# Substitutions in a nanobody against a BcepMu gp16 family protein

The target is a bacterial phage-associated protein of the BcepMu gp16 family.

Target sequence: MKSFKEPVTHEEFSRIRAGFIAQGASFSGWCKLHQVTPSNAKAALVGSWNGPKAKELRTKIIAASGIDQLD

Starting nanobody, numbered sequentially along the chain: QVQLQESGGGLVQPGGSLRLSCAASGFTISSYPLSWVRQAPGEGREWVSDITWRRGTTYYADSVKGRFTIARDNVKNTLYLLMDSLKSDDTAVYYCARLGPPNSYSDSDIYWGQGTQVTVSS

This is the structural model for those sequences.
């Protein structure tokens, strides 16, 4: 499993969205439940928002997507 | 027919403990991510904790870290929230939730239980 302190690429973001879909869920649904906007969550993932809270959110989203369990 | 039914709420003194239960039917709880969310009077909903599918990795809101534990029992098909060191700020209705597939333009769908009241007062 890749360390996700670093921002993700567009291709990696697509895999993250696919990970939620594989669980019968969605990235936007996860965002709603966690009271973050999809825009802020994507910003944390791709690194346009990259402070300590953004890195924490990035890690949480990637883990919730289950992409490391699809391999 | 996905159903979630919370129980175990009640009145407790500050510093006390409670275990909330969420009985699930219509799906296997280890196959879906599950969450606890709470809503205090006059407030919006606040996410509390997640457990991921399969491995069951757990995450917590900063406000509850070190005090609350999310757990599941796959035999009983039941999700738990173990709450310790309760504070008055934890007073809320607690809901369990399962993320579902999108079924509208909003691309979001969440299955909610009916909620269980937790009241922490001296």
């Amino acid at each position: 499993m890749k360390s996700f302190k670093e921002p993700v690429t567009h291709e990696e973001f697509s895999r993250i969205r696919a990970g939620f879909i594989a669980q019968g869920a969605s990235f936007s649904g996860w965002c709603k439940l966690h009271q973050v906007t999809p825009s802020n969550a994507k910003a944390a993932l791709v690194g346009s928002w990259n402070g300590p809270k953004a890195k924490e959110l990035r890690t949480k989203i990637i883990a919730a997507s289950g992409i490391d369990q699809l391999d | 027919q996905v159903q979630l039914q919370e129980s175990g709420g009640g009145l407790v003194q500050p510093g006390g403990s409670l275990r909330l239960s969420c009985a699930a039917s219509g799906f296997t709880i280890s196959s879906y991510p599950l969450s606890w969310v709470r809503q205090a009077p006059g407030e919006g909903r606040e996410w509390v904790s997640d457990i991921t599918w399969r491995r069951g990795t757990t995450y917590y809101a900063d406000s509850v870290k070190g005090r609350f534990t999310i757990a599941r029992d796959n035999v009983k098909n039941t999700l738990y929230l173990l709450m310790d060191s309760l504070k008055s700020d934890d007073t809320a209705v607690y809901y369990c939730a399962r993320l579902g597939p999108p079924n509208s333009y909003s691309d979001s769908d969440i299955y909610w239980g009916q909620g269980t009241q937790v009241t922490v007062s001296s």

All structures and effects described here come from comparing computationally predicted complexes, and none is measured.

## Step 1: Asp50→Tyr/Ile110→Phe

Aromatic rings replace Asp50 in the binder's CDR2 and Ile110 in CDR3. The starting design has no reliable pose, so its contacts are unknown. The variant is a poorer predicted binder. It also lacks a reliable pose, and both substitutions are dropped.

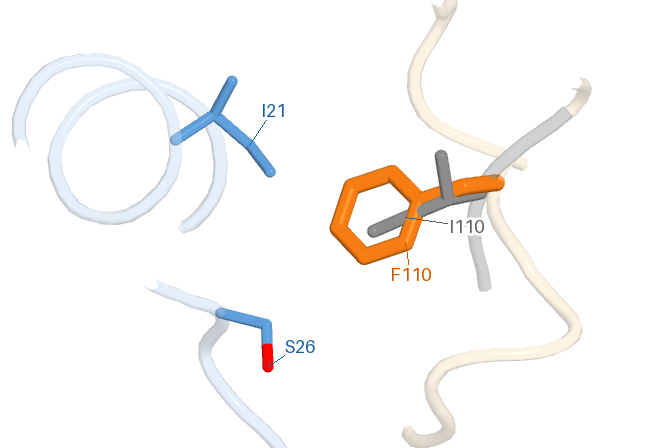
Ile110→Phe near target Ile21 and Ser26, with the old binder overlaid on the new pose (old side chain gray, new orange, target residues blue). The close-ups each come from a single predicted structure, whose polar contacts are dashed; some don't hold up in repeat predictions, and the text doesn't count them.

## Step 2: Leu99→Asn

Leu99 in CDR3 of the starting design becomes a polar asparagine. This is predicted to diminish binding, and leucine stays. Lost hydrophobic surface may be responsible, but neither pose is dependable enough to tell.

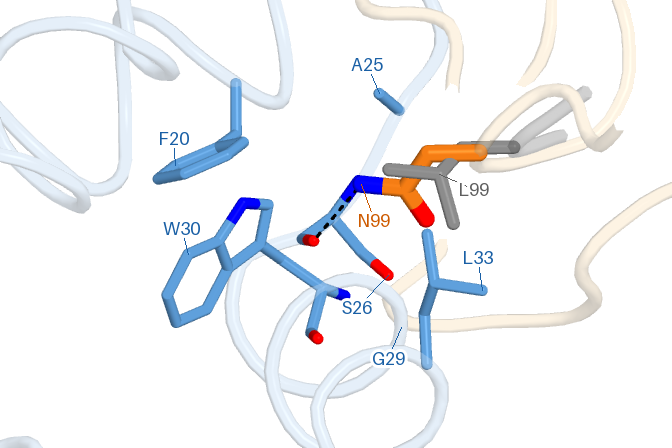
Leu99→Asn with target Phe20, Ala25, Ser26, Gly29, Trp30 and Leu33.

## Step 3: Arg55→Tyr/Leu99→Ser/Pro101→Asn

CDR2 loses the charge of Arg55, while Leu99 and Pro101 in CDR3 become polar. The result is expected to be a weaker binder than the start and is discarded. Its placement is uncertain, and the three effects cannot be separated.

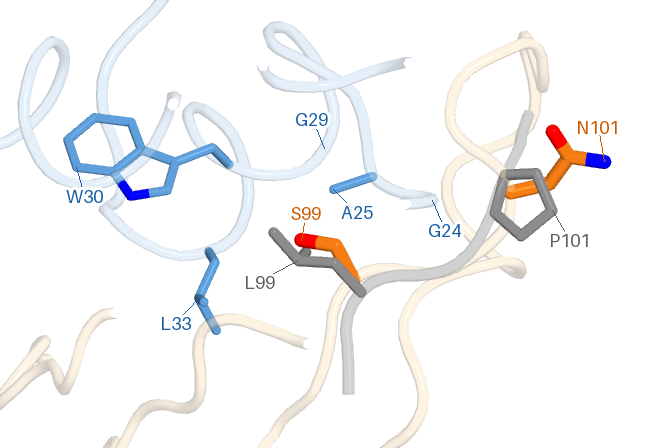
Leu99→Ser/Pro101→Asn with target Gly24, Ala25, Gly29, Trp30 and Leu33.

## Step 4: Pro101→Leu

Leucine replaces Pro101, lifting a constraint on the CDR3 backbone. The substitution is predicted to diminish binding, so proline is retained. No trustworthy contacts are available to explain why.

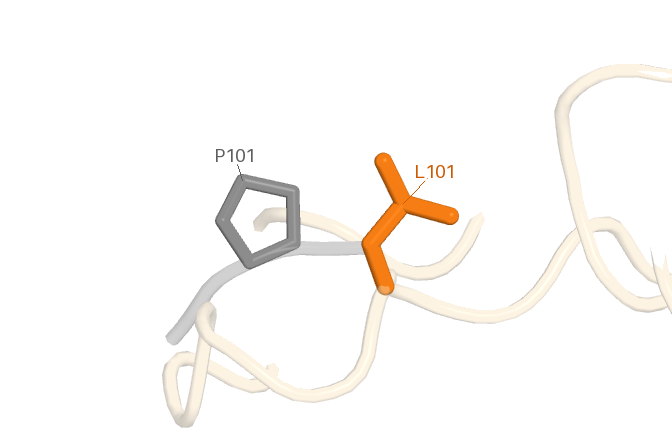
Pro101→Leu, with the old binder overlaid on the new pose and no target residue near enough to draw.

## Step 5: Arg55→His/Gly100→Pro

Histidine replaces Arg55 in CDR2, and rigid proline replaces flexible Gly100 in CDR3. Compared with the start, this is a poorer predicted binder and is set aside. The binding mode remains unresolved, as does the cause.

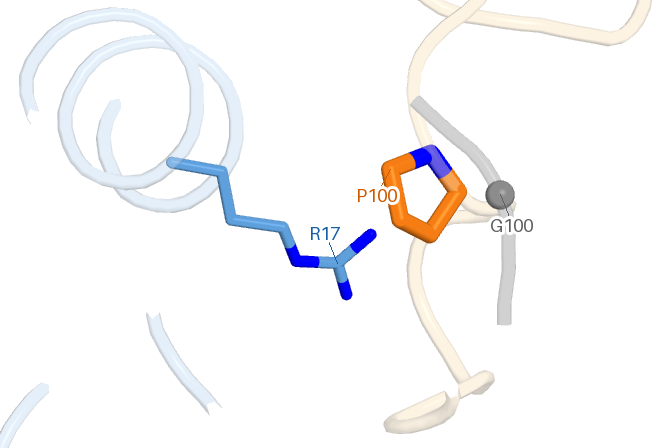
Gly100→Pro near target Arg17, with the old binder overlaid on the new pose.

## Step 6: Trp53→Leu/Gly100→Ser/Ile110→Phe

CDR2 gives up the rings of Trp53, and CDR3 gains a hydroxyl at position 100 and a ring at 110. A weaker binder is expected, so the starting design stands. Without a credible pose, no single substitution can be blamed.

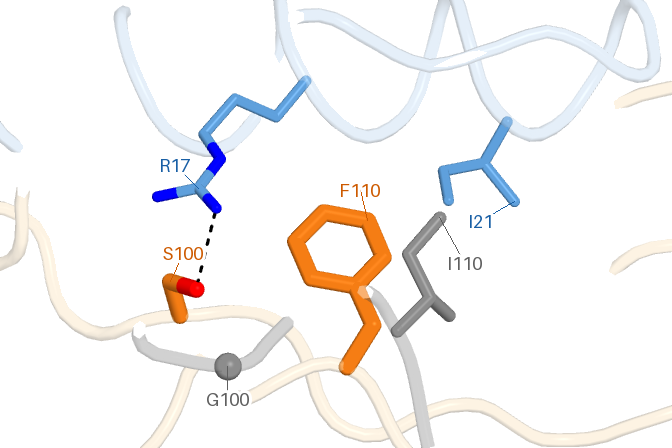
Gly100→Ser/Ile110→Phe near target Arg17 and Ile21, with the old binder overlaid on the new pose.

## Step 7: Ser35→Trp

The small Ser35 in CDR1 becomes a bulky tryptophan. This is predicted to diminish binding and is not kept. Crowding is a possible cause, although the complex is too uncertain to show it.

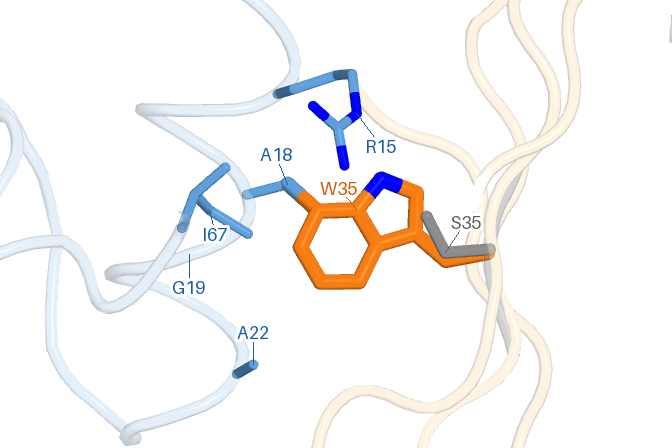
Ser35→Trp near target Arg15, Ala18, Gly19, Ala22 and Ile67, with the old binder overlaid on the new pose.

## Step 8: Tyr59→Phe/Asp109→His

Still in the starting design, Tyr59 in CDR2 loses its hydroxyl and Asp109 in CDR3 becomes histidine. The variant is a better predicted binder and becomes the best design so far.

Contacts can now be assigned. Phe59 rests against target Lys60 and Ala63, whereas His109 has no consistent partner. A plain phenyl ring plausibly suits the lysine's aliphatic stem and the alanine's methyl group, but neither substitution is tested alone.

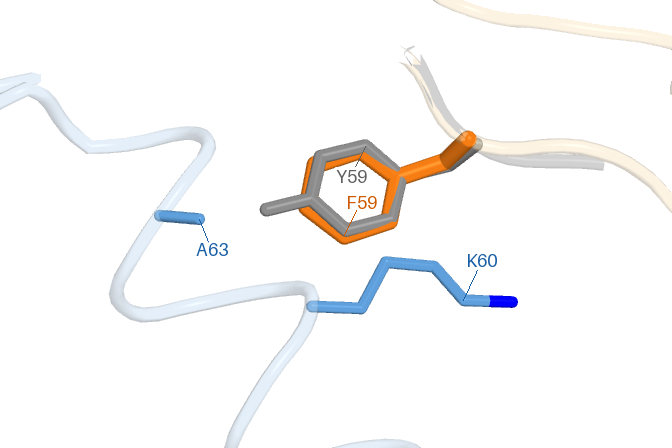
Tyr59→Phe with target Lys60 and Ala63.

## Step 9: Pro33→Asn/Arg55→Lys/His109→Asp

Asparagine replaces CDR1 Pro33, which lies against target Gln23. Lysine replaces Arg55, which touches target Gln69 and hydrogen-bonds to it through the binder backbone. The unpartnered His109 reverts to aspartate. Together these are predicted to boost binding greatly, and all are carried forward.

Asn33 hydrogen-bonds to target Gln23 and the backbone of Ala64, against which it also packs. Lys55 stays beside Gln69, and Asp109 forms a salt bridge with target Lys32. Binder Asp50, Thr52 and Phe59 gain contacts with target His34, Ala63 and Thr59, respectively. Meanwhile, binder Trp53 leaves target Ala22, and Ser108 loses its hydrogen bonds to target Ser26 and Ser28. The new interactions probably outweigh these losses, although the credit belongs to the set.

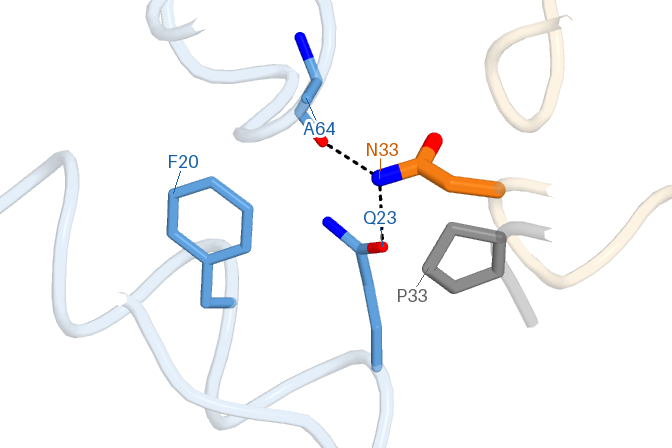
Pro33→Asn with target Phe20, Gln23 and Ala64.

## Step 10: Asn33→His

Histidine takes the place of Asn33, the hydrogen-bond partner of target Gln23 and Ala64. This design is expected to be a weaker binder, so asparagine stays.

His33 lies against target Trp30 and Ala64 and bonds to Gln23 through its own backbone, but the hydrogen bond to Ala64 disappears. Binder Asp50 also stops packing against target His34. New contacts from Thr52 to target Ala64, and from Trp53 to target Ala22 and the Ser65 backbone, do not compensate. The compact amide appears to fit this polar site better than a ring.

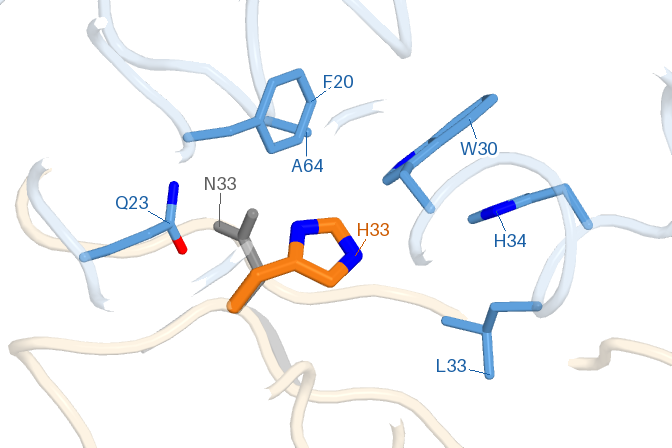
Asn33→His with target Phe20, Gln23, Trp30, Leu33, His34 and Ala64.

## Step 11: Ser35→Val

Binder Ser35, which touches target Leu33, becomes valine. The variant is a far poorer predicted binder and is dropped. It can no longer be placed reliably on the target. Since tryptophan also fares poorly here, the position may need a small or polar side chain despite its hydrophobic neighbor.

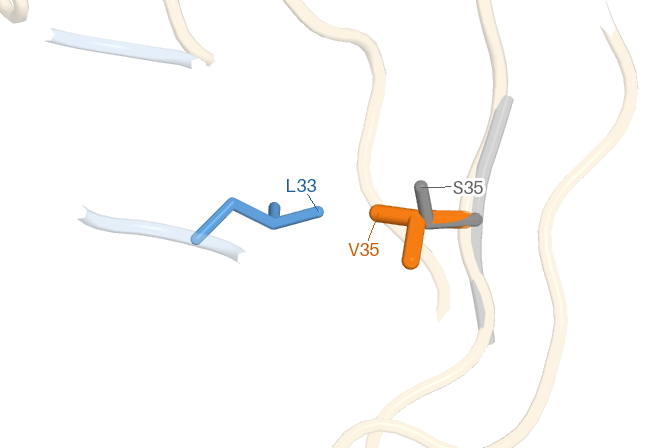
Ser35→Val near target Leu33, with the variant overlaid on the earlier design's pose.

## Step 12: Lys55→Arg/Phe59→Tyr

Two CDR2 residues revert to their starting identities: Lys55, beside target Gln69, and Phe59, against target Thr59, Lys60 and Ala63. The pair is predicted to diminish binding and is not adopted.

Arg55 still reaches Gln69, while Tyr59 keeps Lys60 and Ala63 but loses Thr59. A preference for phenylalanine would agree with step 8, though an effect of position 55 cannot be excluded.

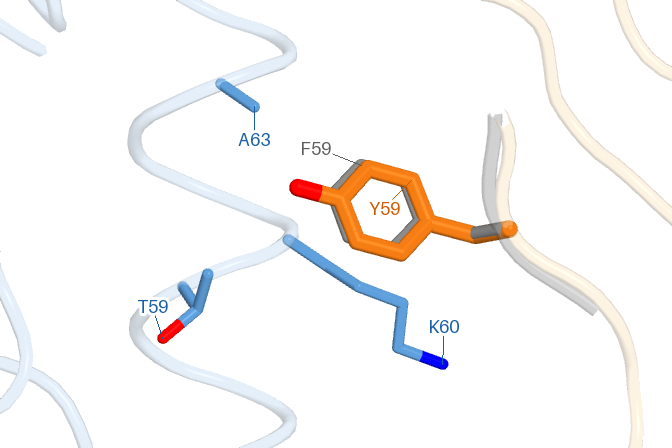
Phe59→Tyr with target Thr59, Lys60 and Ala63.

## Step 13: Pro102→Ala

Alanine replaces Pro102 in CDR3, which sits against Ser26 in a target loop. A stronger binder is expected, and this becomes the best design so far.

Ala102 only grazes Ser26. Packing is also lost between binder Asp50 and target His34, and between binder Trp53 and target Gln23 and Gly66. The contacts do not explain the gain, which might instead reflect a less constrained CDR3.

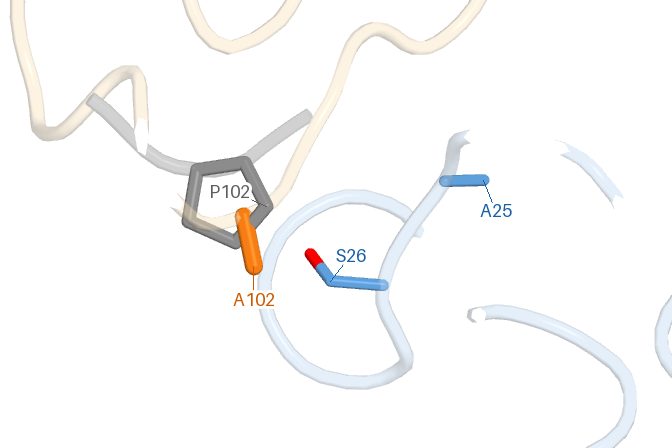
Pro102→Ala with target Ala25 and Ser26.

## Step 14: Thr52→Ile

Thr52 in CDR2, in contact with target Ala63, becomes isoleucine. The substitution is predicted to boost binding and is kept. Ile52 covers both Ala63 and Ala64. It preserves threonine's branching while adding nonpolar surface, which likely suits the methyl groups of these helical alanines.

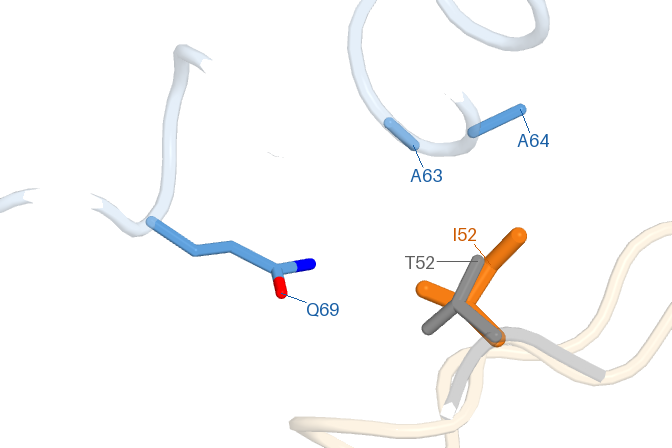
Thr52→Ile with target Ala63, Ala64 and Gln69.

## Step 15: Asp109→Ser

Serine replaces binder Asp109, the salt-bridge partner of target Lys32. Predicted binding is essentially unchanged, and the best design so far keeps aspartate. Ser109 makes no persistent target contact, so the salt bridge seems to contribute little, perhaps because pairing charges barely repays the cost of removing their water.

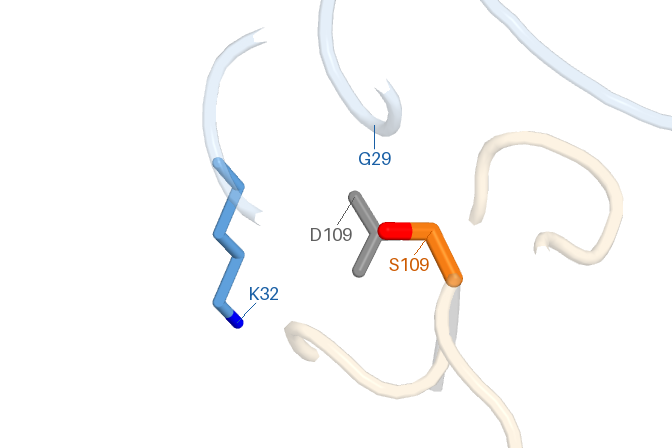
Asp109→Ser with target Gly29 and Lys32.

## Step 16: Leu99→Tyr/Asp109→Glu

Leu99, nestled among target Ala25, Gly29, Trp30 and Leu33, becomes tyrosine, and Asp109, paired with target Lys32, lengthens to glutamate. The variant is expected to be a much weaker binder and is discarded.

Tyr99 reaches target Phe20 and keeps Ala25, Trp30 and Leu33, but loses Gly29. Glu109 has no stable partner, and binder Ile110 separates from Lys32. The backbones of binder Arg45 and Asp107 gain hydrogen bonds to target Gln35 and Ser26, respectively. Step 15 suggests that salt-bridge loss alone is too small an explanation. Tyrosine's bulk may displace CDR3, but glutamate could also contribute.

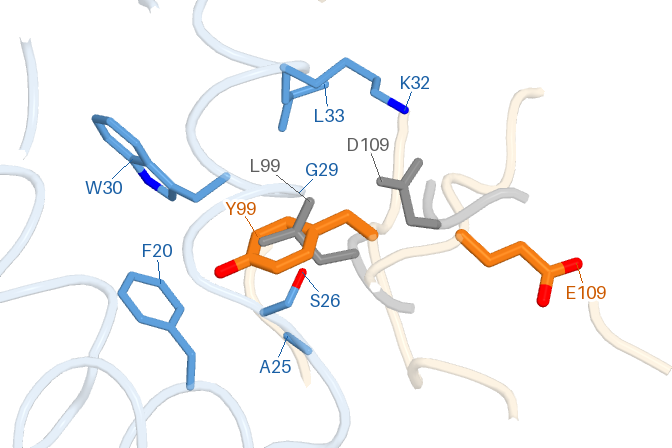
Leu99→Tyr/Asp109→Glu with target Phe20, Ala25, Ser26, Gly29, Trp30, Lys32 and Leu33.

## Final design: Pro33→Asn/Thr52→Ile/Arg55→Lys/Tyr59→Phe/Pro102→Ala

The design from step 14 is the best overall. It is a far better predicted binder than the start, with a confidently modelled interface.

Final sequence: QVQLQESGGGLVQPGGSLRLSCAASGFTISSYNLSWVRQAPGEGREWVSDIIWRKGTTFYADSVKGRFTIARDNVKNTLYLLMDSLKSDDTAVYYCARLGPANSYSDSDIYWGQGTQVTVSS

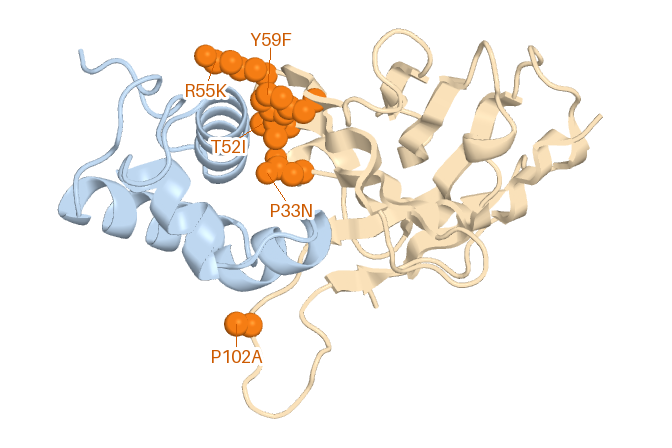
The final complex, with the target pale blue, the binder pale orange and side chains that differ from the start as orange spheres.

The predictions favor nonpolar side chains over two largely helical patches of the target. Binder Leu99, supported by Ser35, Val37 and Ile110, covers the patch around target Leu33. Ile52 and Phe59 cover target Thr59, Lys60, Ala63 and Ala64.

Among polar contacts, the best supported is a compact amide at binder position 33, bonding to target Gln23 and the Ala64 backbone. Binder Trp47 and Asp50 hydrogen-bond to target His34, Arg54 and Lys55 touch target Gln69, and Asp62 pairs with target Lys53 while lying near the like-charged Glu56. None of these latter contacts is tested alone.

The predictions also favor serine at binder position 35 and alanine over proline at 102, while the charge at 109 appears optional. They argue against histidine at 33, valine or tryptophan at 35 and, less conclusively, polar or bulkier replacements for Leu99 and a hydroxyl on the ring at 59.